# A helical minibinder against an HxlR family regulator

The binder covered a mostly helical surface on an HxlR family transcriptional regulator from Micromonospora, where hydrophobic side chains lay alongside charged residues and loops. All structures and effects described here came from computation, and none from experiment.

Target sequence: MSPALRLPVTLADRAACTATDILRRVGEKWSVLILAVLDERPYGFNELDRTIHGLSRRILTRTLRTLESDGLISREQTPERVEYALTDLGRSLLPLVIAVGEWAVEHASDIEQARARMRRPAGSPR

Starting binder, 66 residues long: PEETEEERRRKERRKMRLRAIFSYILMLVVAEAEESGGEEAAEEAAREMEHFIEIYERLVREIDQQ

The two are predicted to dock like this:
Amino acid sequence: MSPALRLPVTLADRAACTATDILRRVGEKWSVLILAVLDERPYGFNELDRTIHGLSRRILTRTLRTLESDGLISREQTPERVEYALTDLGRSLLPLVIAVGEWAVEHASDIEQARARMRRPAGSPR
Amino acid sequence: PEETEEERRRKERRKMRLRAIFSYILMLVVAEAEESGGEEAAEEAAREMEHFIEIYERLVREIDQQ
């Protein structure tokens, strides 16, 4: 019998549980943007900086290091430059991100309808 | 040389995939702005959304030019 919710992210189960970190990544617009850009082809750092100009170089560097540490992208030295590329693991994540987004769009009216019922409890004249 | 039907279908699938990912990203921008609240957050979100759309459009053009 396993009645308890399986939580790989409890402090007792490893403070650095990757499941929690991955959920954070899919909620971070800059992380998902970088993954989306790299899904098309590898990019050098300066190419990424030019492409996503609204992100400071310092934050871009930190985000790339986090994504590399998670195994979602790789950093490769070529004779011309350092390039970043999506790994197989990173590529496998994007369909899930798409599915969540599509679900949200598909069910937006259902969700808004449920929210409207909560704003108008049974005693409300609305 | 002329693009084959298979190459055209592959490009269309890539663009559809890209649009879906960017739709998700734009929803994250909106969610962040709603959490922060206020006129300044809304203005920043609008600028960010415009920027992300420009990136999306550039990537689509790259696909079409291959």

Binder helix 1 lay across target V32, L33, A36 and I98, while helix 2 passed target W30, V37 and the loop from I52 to G54. Salt bridges reached target K29, D39, E40 and R41. Each design added mutations to the incumbent, the best binder so far, and they were carried forward only if it took the incumbent's place.

## Around target K29 and L33

Compared with the starting incumbent, the binder carrying E32R, E48Y and I55F showed a large loss of predicted affinity. Binder E32 and E48 had both formed salt bridges with target K29. R32 found no stable partner, and Y48 lay against target K29 and W30 without offering a countercharge. F55 added target V37 and I52 to its contacts, but this apparently could not offset leaving the lysine without those acids.

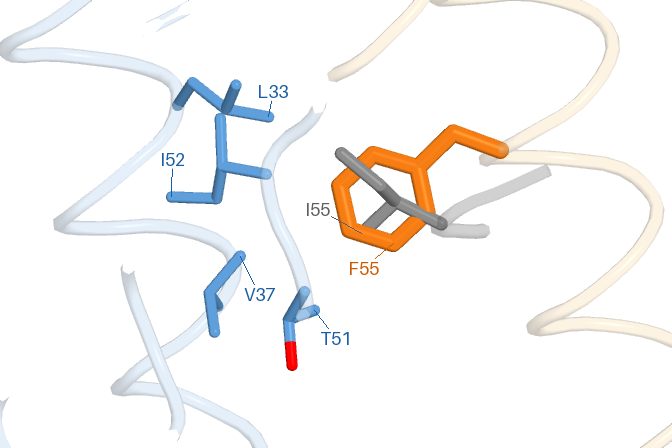
Binder I55F beside target L33, V37, T51 and I52, with the old side chain gray, the new one orange and target residues blue. Dashes in these pictures mark polar contacts in a single prediction; the text follows the consensus of the predictions, so the two can differ.

Next to the incumbent, the L28W, E32G and E48K variant was predicted to bind far worse. It could not be placed reliably on the target, so its contacts were unknown. Both acids were again gone, and tryptophan may have been too bulky where binder L28 had fitted against target G27 and K29.

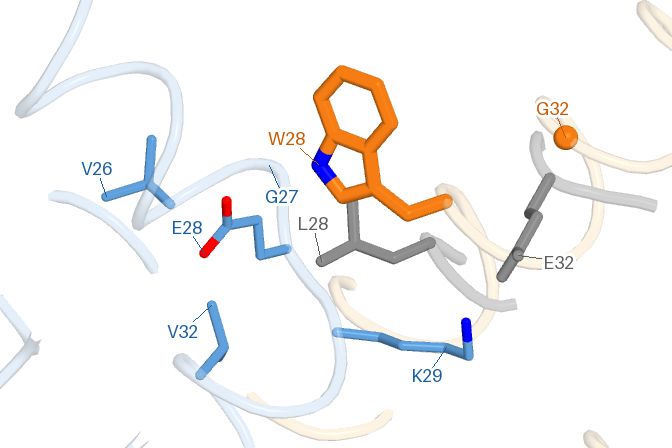
Binder L28W and E32G near target G27, E28, K29 and V32.

Given L18R, F22W and L28Q, the model expected greatly diminished binding, and no dependable pose emerged. Binder L18 had only grazed target A36 and E40, whereas F22 had rested on target L33, and L28 on target G27 and K29. Added bulk or polarity along this greasy face could have been responsible.

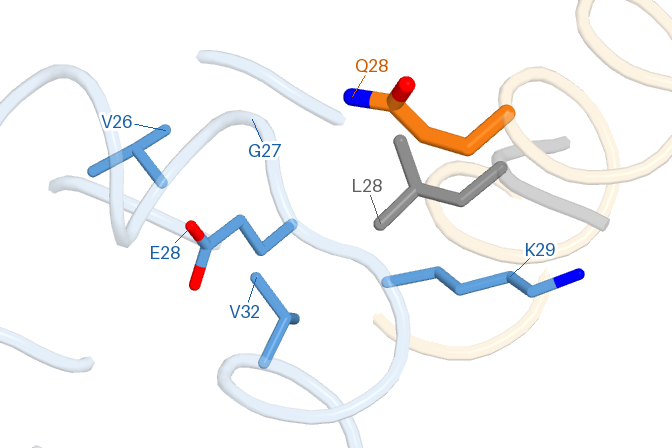
Binder L28Q near target V26, G27, K29 and V32.

The binder carrying A20S, E48W and I55T showed about the same predicted affinity as the incumbent, which stayed. S20 remained against target I98 and added a hydrogen bond to target E102. T55 left target L33 but bonded to the backbone of target T51. W48 traded its salt bridge for packing on target K29, W30 and G54. The acid at binder position 48 was thus dispensable here, perhaps because E32 remained and the new contacts compensated.

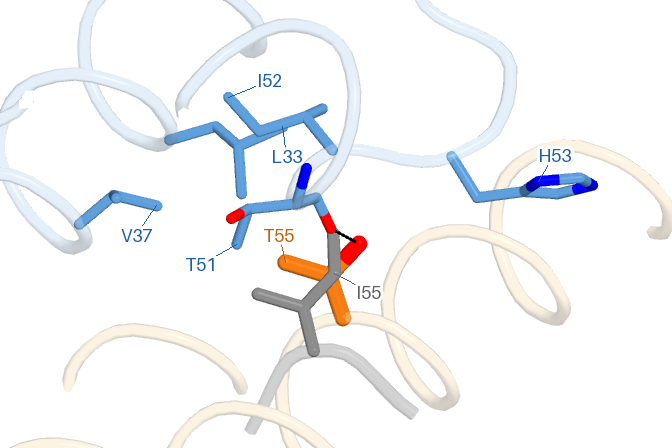
Binder I55T beside target L33, T51 and I52.

## The target's A36 patch and charged rim

The R14K, I21V and L59F variant bound worse than the incumbent in the prediction. K14, shorter than arginine, did not hold the salt bridge to target E40. V21 still touched target A36 and I98 but no longer reached L94. F59 added target Y43 to its contact with V37, while binder I63 came away from target E40. Shortening the two side chains plausibly cost more than the ring supplied.

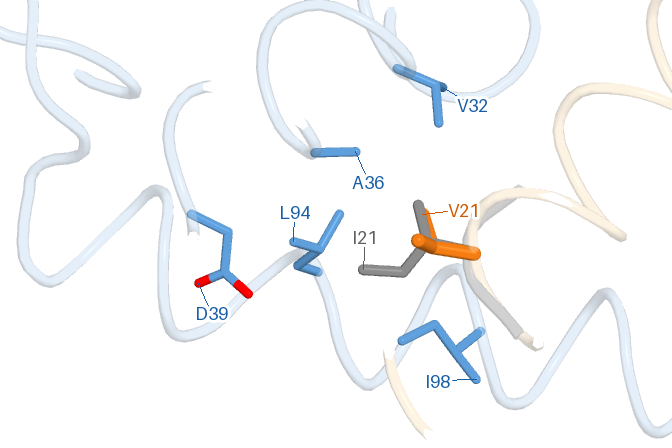
Binder I21V among target A36, L94 and I98.

With I21L, I25V and H51N, the model expected improved binding, and this design became the incumbent. L21 kept target A36, L94 and I98 and also reached D39. V25 covered target V32 and L33 as isoleucine had. N51 kept the backbone hydrogen bond to target H53 but lost the one to G54. Leucine, which branches farther from the backbone than isoleucine, may have fitted the patch better, though no mutation was tested alone.

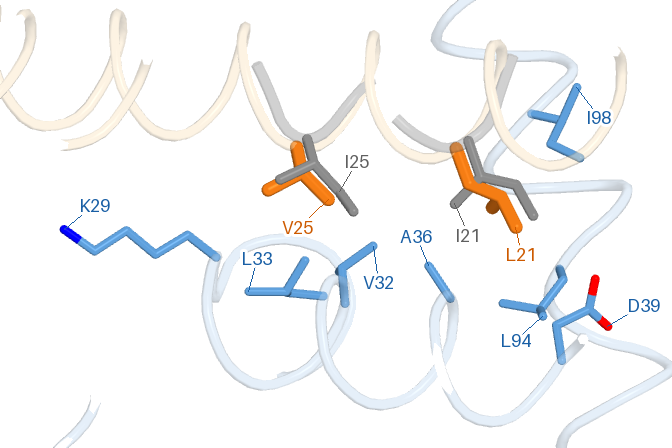
Binder I21L and I25V against target V32, L33, A36, D39, L94 and I98.

Relative to the new incumbent, the binder carrying A20S, F22Q and E62K showed a steep drop in predicted affinity. S20 again bonded to target E102, but Q22 gave up the ring's packing on target L33 and A36. K62 replaced a salt bridge to target R41 with a nearby like charge. Since A20S had appeared in a neutral design, the other two were likelier causes.

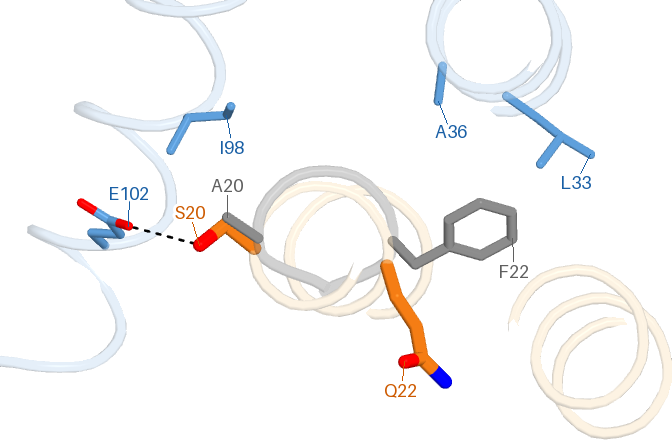
Binder A20S and F22Q with target L33, A36, I98 and E102.

The R17P, E32L and E62L variant was modelled as binding far worse than the incumbent, with no trustworthy pose. The original residues had formed salt bridges with target D39, K29 and R41, respectively, and all the replacements were uncharged. Proline, which lacks a backbone amide hydrogen, may also have disrupted helix 1.

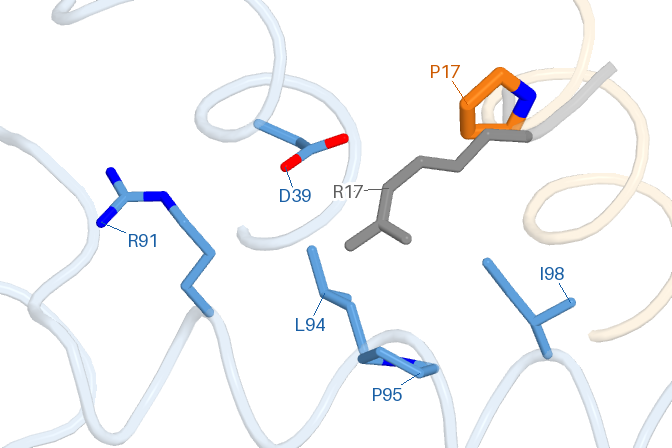
Binder R17P near target D39, L94 and I98.

Given E48D, E50R and L59M, the model expected improved binding, making this the next incumbent. D48 preserved the salt bridge to target K29, and binder position 50 had no lasting contact before or after. Where L59 had merely brushed the target, the longer, flexible M59 settled on target V37 and E40. Binder V29 also gained contact with target K29, although N51 lost its backbone hydrogen bond. Methionine's fit was a plausible, but unisolated, source of the gain.

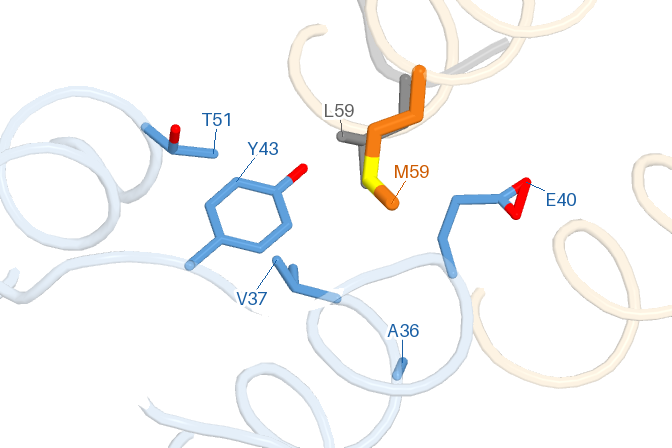
Binder L59M beside target V37, E40 and Y43.

## Along binder helix 1

Against this incumbent, the binder carrying R17E, L21N and E32R showed a large loss of computed affinity. E17 put a negative charge beside target D39, formerly its salt-bridge partner. R32 exchanged the bridge to target K29 for a hydrogen bond to the backbone of target G27. N21 bonded to target D39 but lost I98. The new hydrogen bonds seemed poor substitutes for charge pairing and hydrophobic cover.

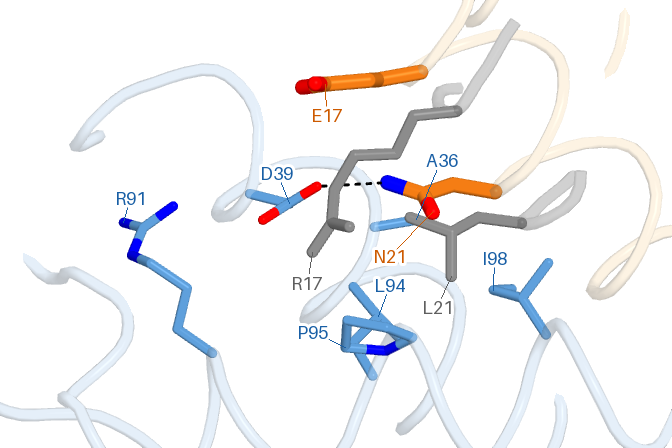
Binder L21N and R17E near target A36, D39, L94 and I98.

The R17S, L18V and V25A variant was predicted to bind much worse than the incumbent, and its placement was uncertain. Serine could not reproduce the salt bridge to target D39, and alanine probably covered target V32 and L33 too thinly. Binder L18 had made only glancing contact, so its replacement was a less obvious suspect.

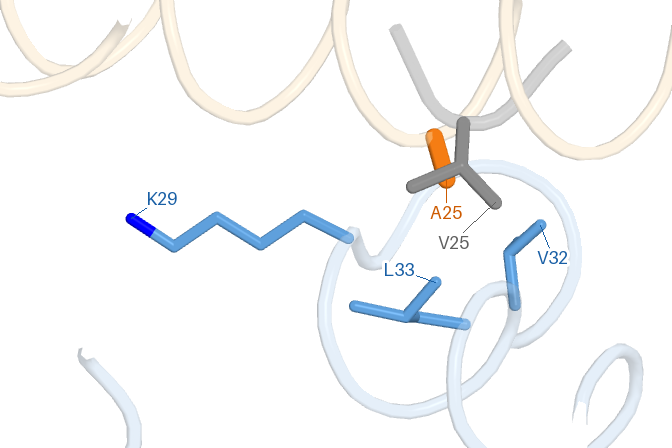
Binder V25A beside target K29, V32 and L33.

With M27Y, E32Q and I63R, the model expected sharply diminished binding and found no convincing pose. Binder M27 had lain on target G101 and V105, where a rigid ring might fit poorly. Q32 kept glutamate's shape without the charge that paired with target K29. The effect of R63, replacing an isoleucine against target E40, could not be read.

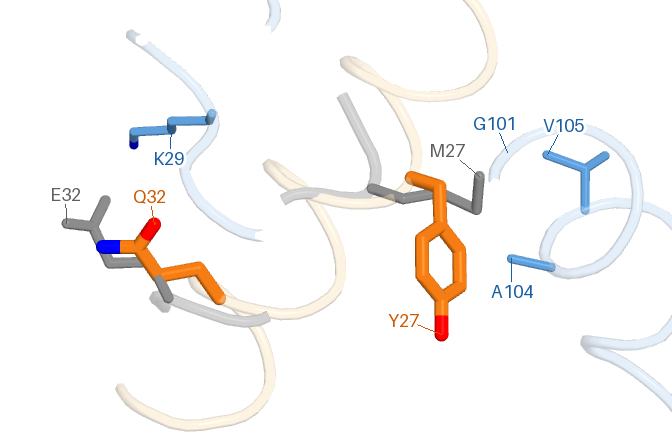
Binder M27Y and E32Q with target K29, G101 and V105.

The binder carrying L21K, F52Y and E54L fell far below the incumbent in predicted affinity. K21 formed salt bridges with target D39 and E40 but left L94, and binder R17 lost its own bridge to D39. Y52 retained target W30 and L33, while binder position 54 went from slight contact to nothing stable. Lysine may have displaced an existing charge pair while covering the hydrophobic patch less well.

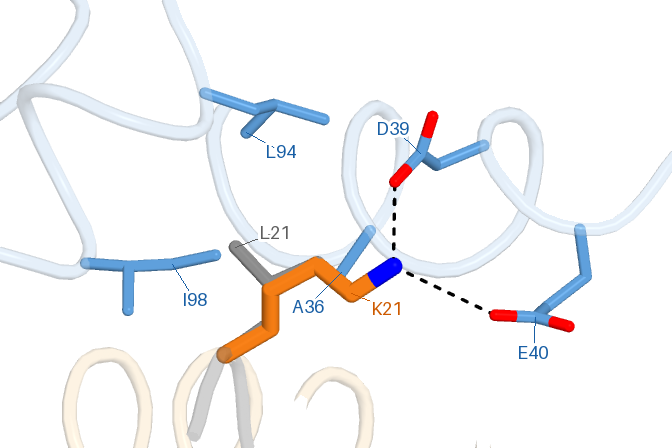
Binder L21K among target A36, D39, E40, L94 and I98.

## The edges of the interface

Next to the incumbent, the R14L, L21I and M59Y variant was expected to bind far worse. L14 lost the bridge to target E40, and I21 no longer touched target D39 or L94. Y59 stayed on target V37 and bonded to target Y43 but left E40, while binder E62 lost its bridge to target R41. Isoleucine had reached L94 in the starting design, so the accompanying mutations may have altered its seating.

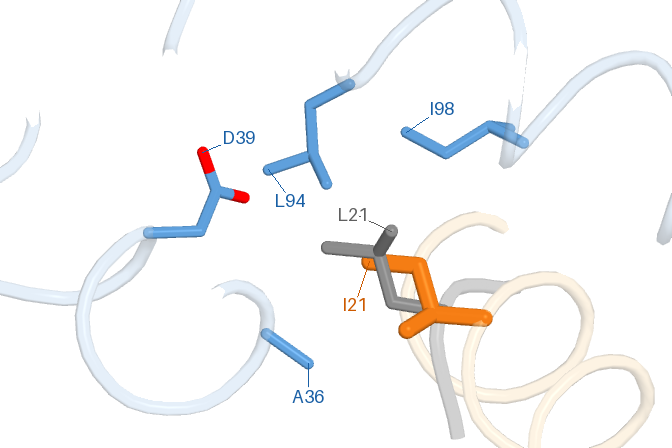
Binder L21I with target A36, D39, L94 and I98.

Given R14F, F22I and E32L, the model expected diminished binding. F14 lay against target D39 and E40 without forming arginine's salt bridge. I22 scarcely reached target L33, which the phenylalanine had covered, and L32 lost the bridge to target K29. Nonpolar side chains appeared ill suited to these charged partners.

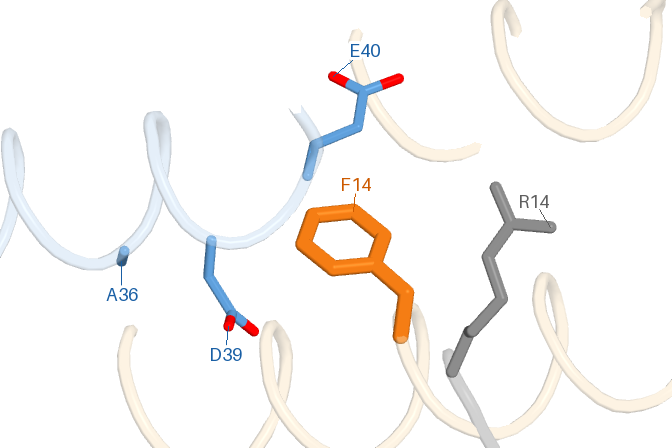
Binder R14F beside target A36, D39 and E40.

Compared with the incumbent, the binder carrying Y24M, E32K and N51S showed a large predicted loss of affinity. Binder Y24 had bonded to the backbone of target V26 and packed against V26, V32, V97 and G101. M24, lacking both ring and hydroxyl, kept only target V97. K32 lost target K29, and S51 hardly touched target H53, so all three may have contributed.

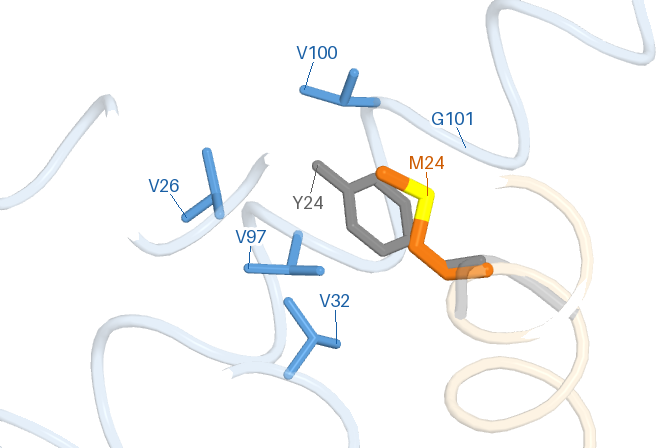
Binder Y24M among target V26, V32, V97 and G101.

The E32W, D48K and E62W variant bound far worse than the incumbent in the model, and its pose shifted. W32 only skimmed target K29, K48 lay against target K29 and W30, and W62 rested on target R41. Each had replaced a salt bridge, suggesting that contact alone did not satisfy these basic residues.

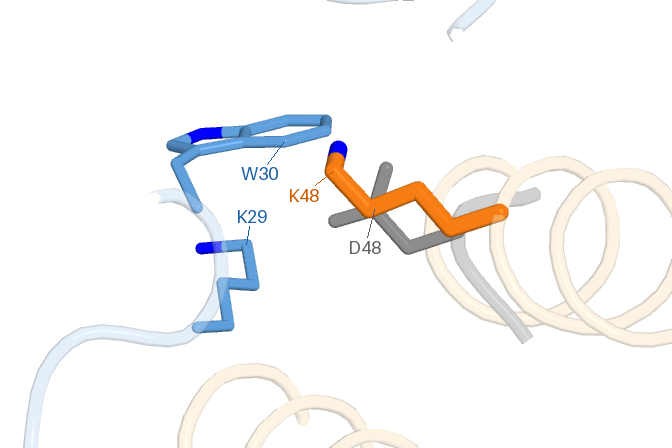
Binder D48K beside target K29 and W30.

## The whole interface

The best design carried I21L, I25V, E48D, E50R, H51N and L59M. It had a confidently modelled interface and was predicted to bind far better than the starting binder.

Final sequence: PEETEEERRRKERRKMRLRALFSYVLMLVVAEAEESGGEEAAEEAARDMRNFIEIYERMVREIDQQ

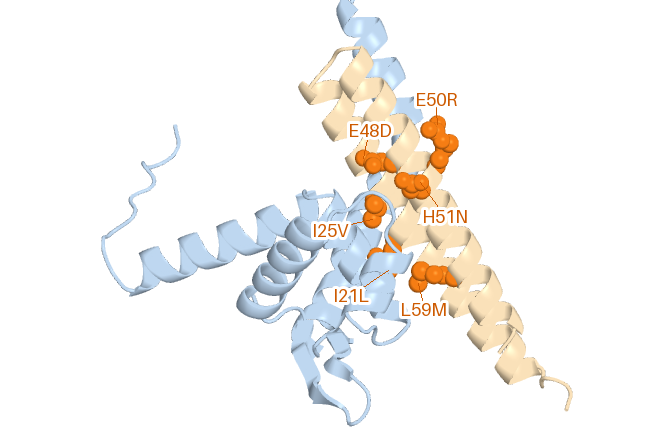
The final complex, with the target pale blue, the binder pale orange and side chains differing from the start as orange spheres.

Because mutations always came in groups, each position's preference remained an inference. At the center, the predictions favored hydrophobic binder residues: L21 on target A36, L94 and I98, F22 and V25 on target L33, and Y24 reaching the backbone of target V26. Around them, binder M27 covered target G101 and V105, L28 met target G27 and K29, F52 lay on target W30 and L33, and flexible M59 suited target V37.

At the rim, the predictions favored complementary charges: binder R14 and R17 for target E40 and D39, binder E62 for target R41, and binder E32, supported by E44 and D48, for target K29. Every design that replaced E32 fared worse, whereas binder positions 20, 48, 51 and 55 allowed some variation. The predictions argued against placing like charges together, putting polar or very small side chains in the hydrophobic center, and trading the salt bridges at binder positions 14, 17, 32 and 62 for bulk.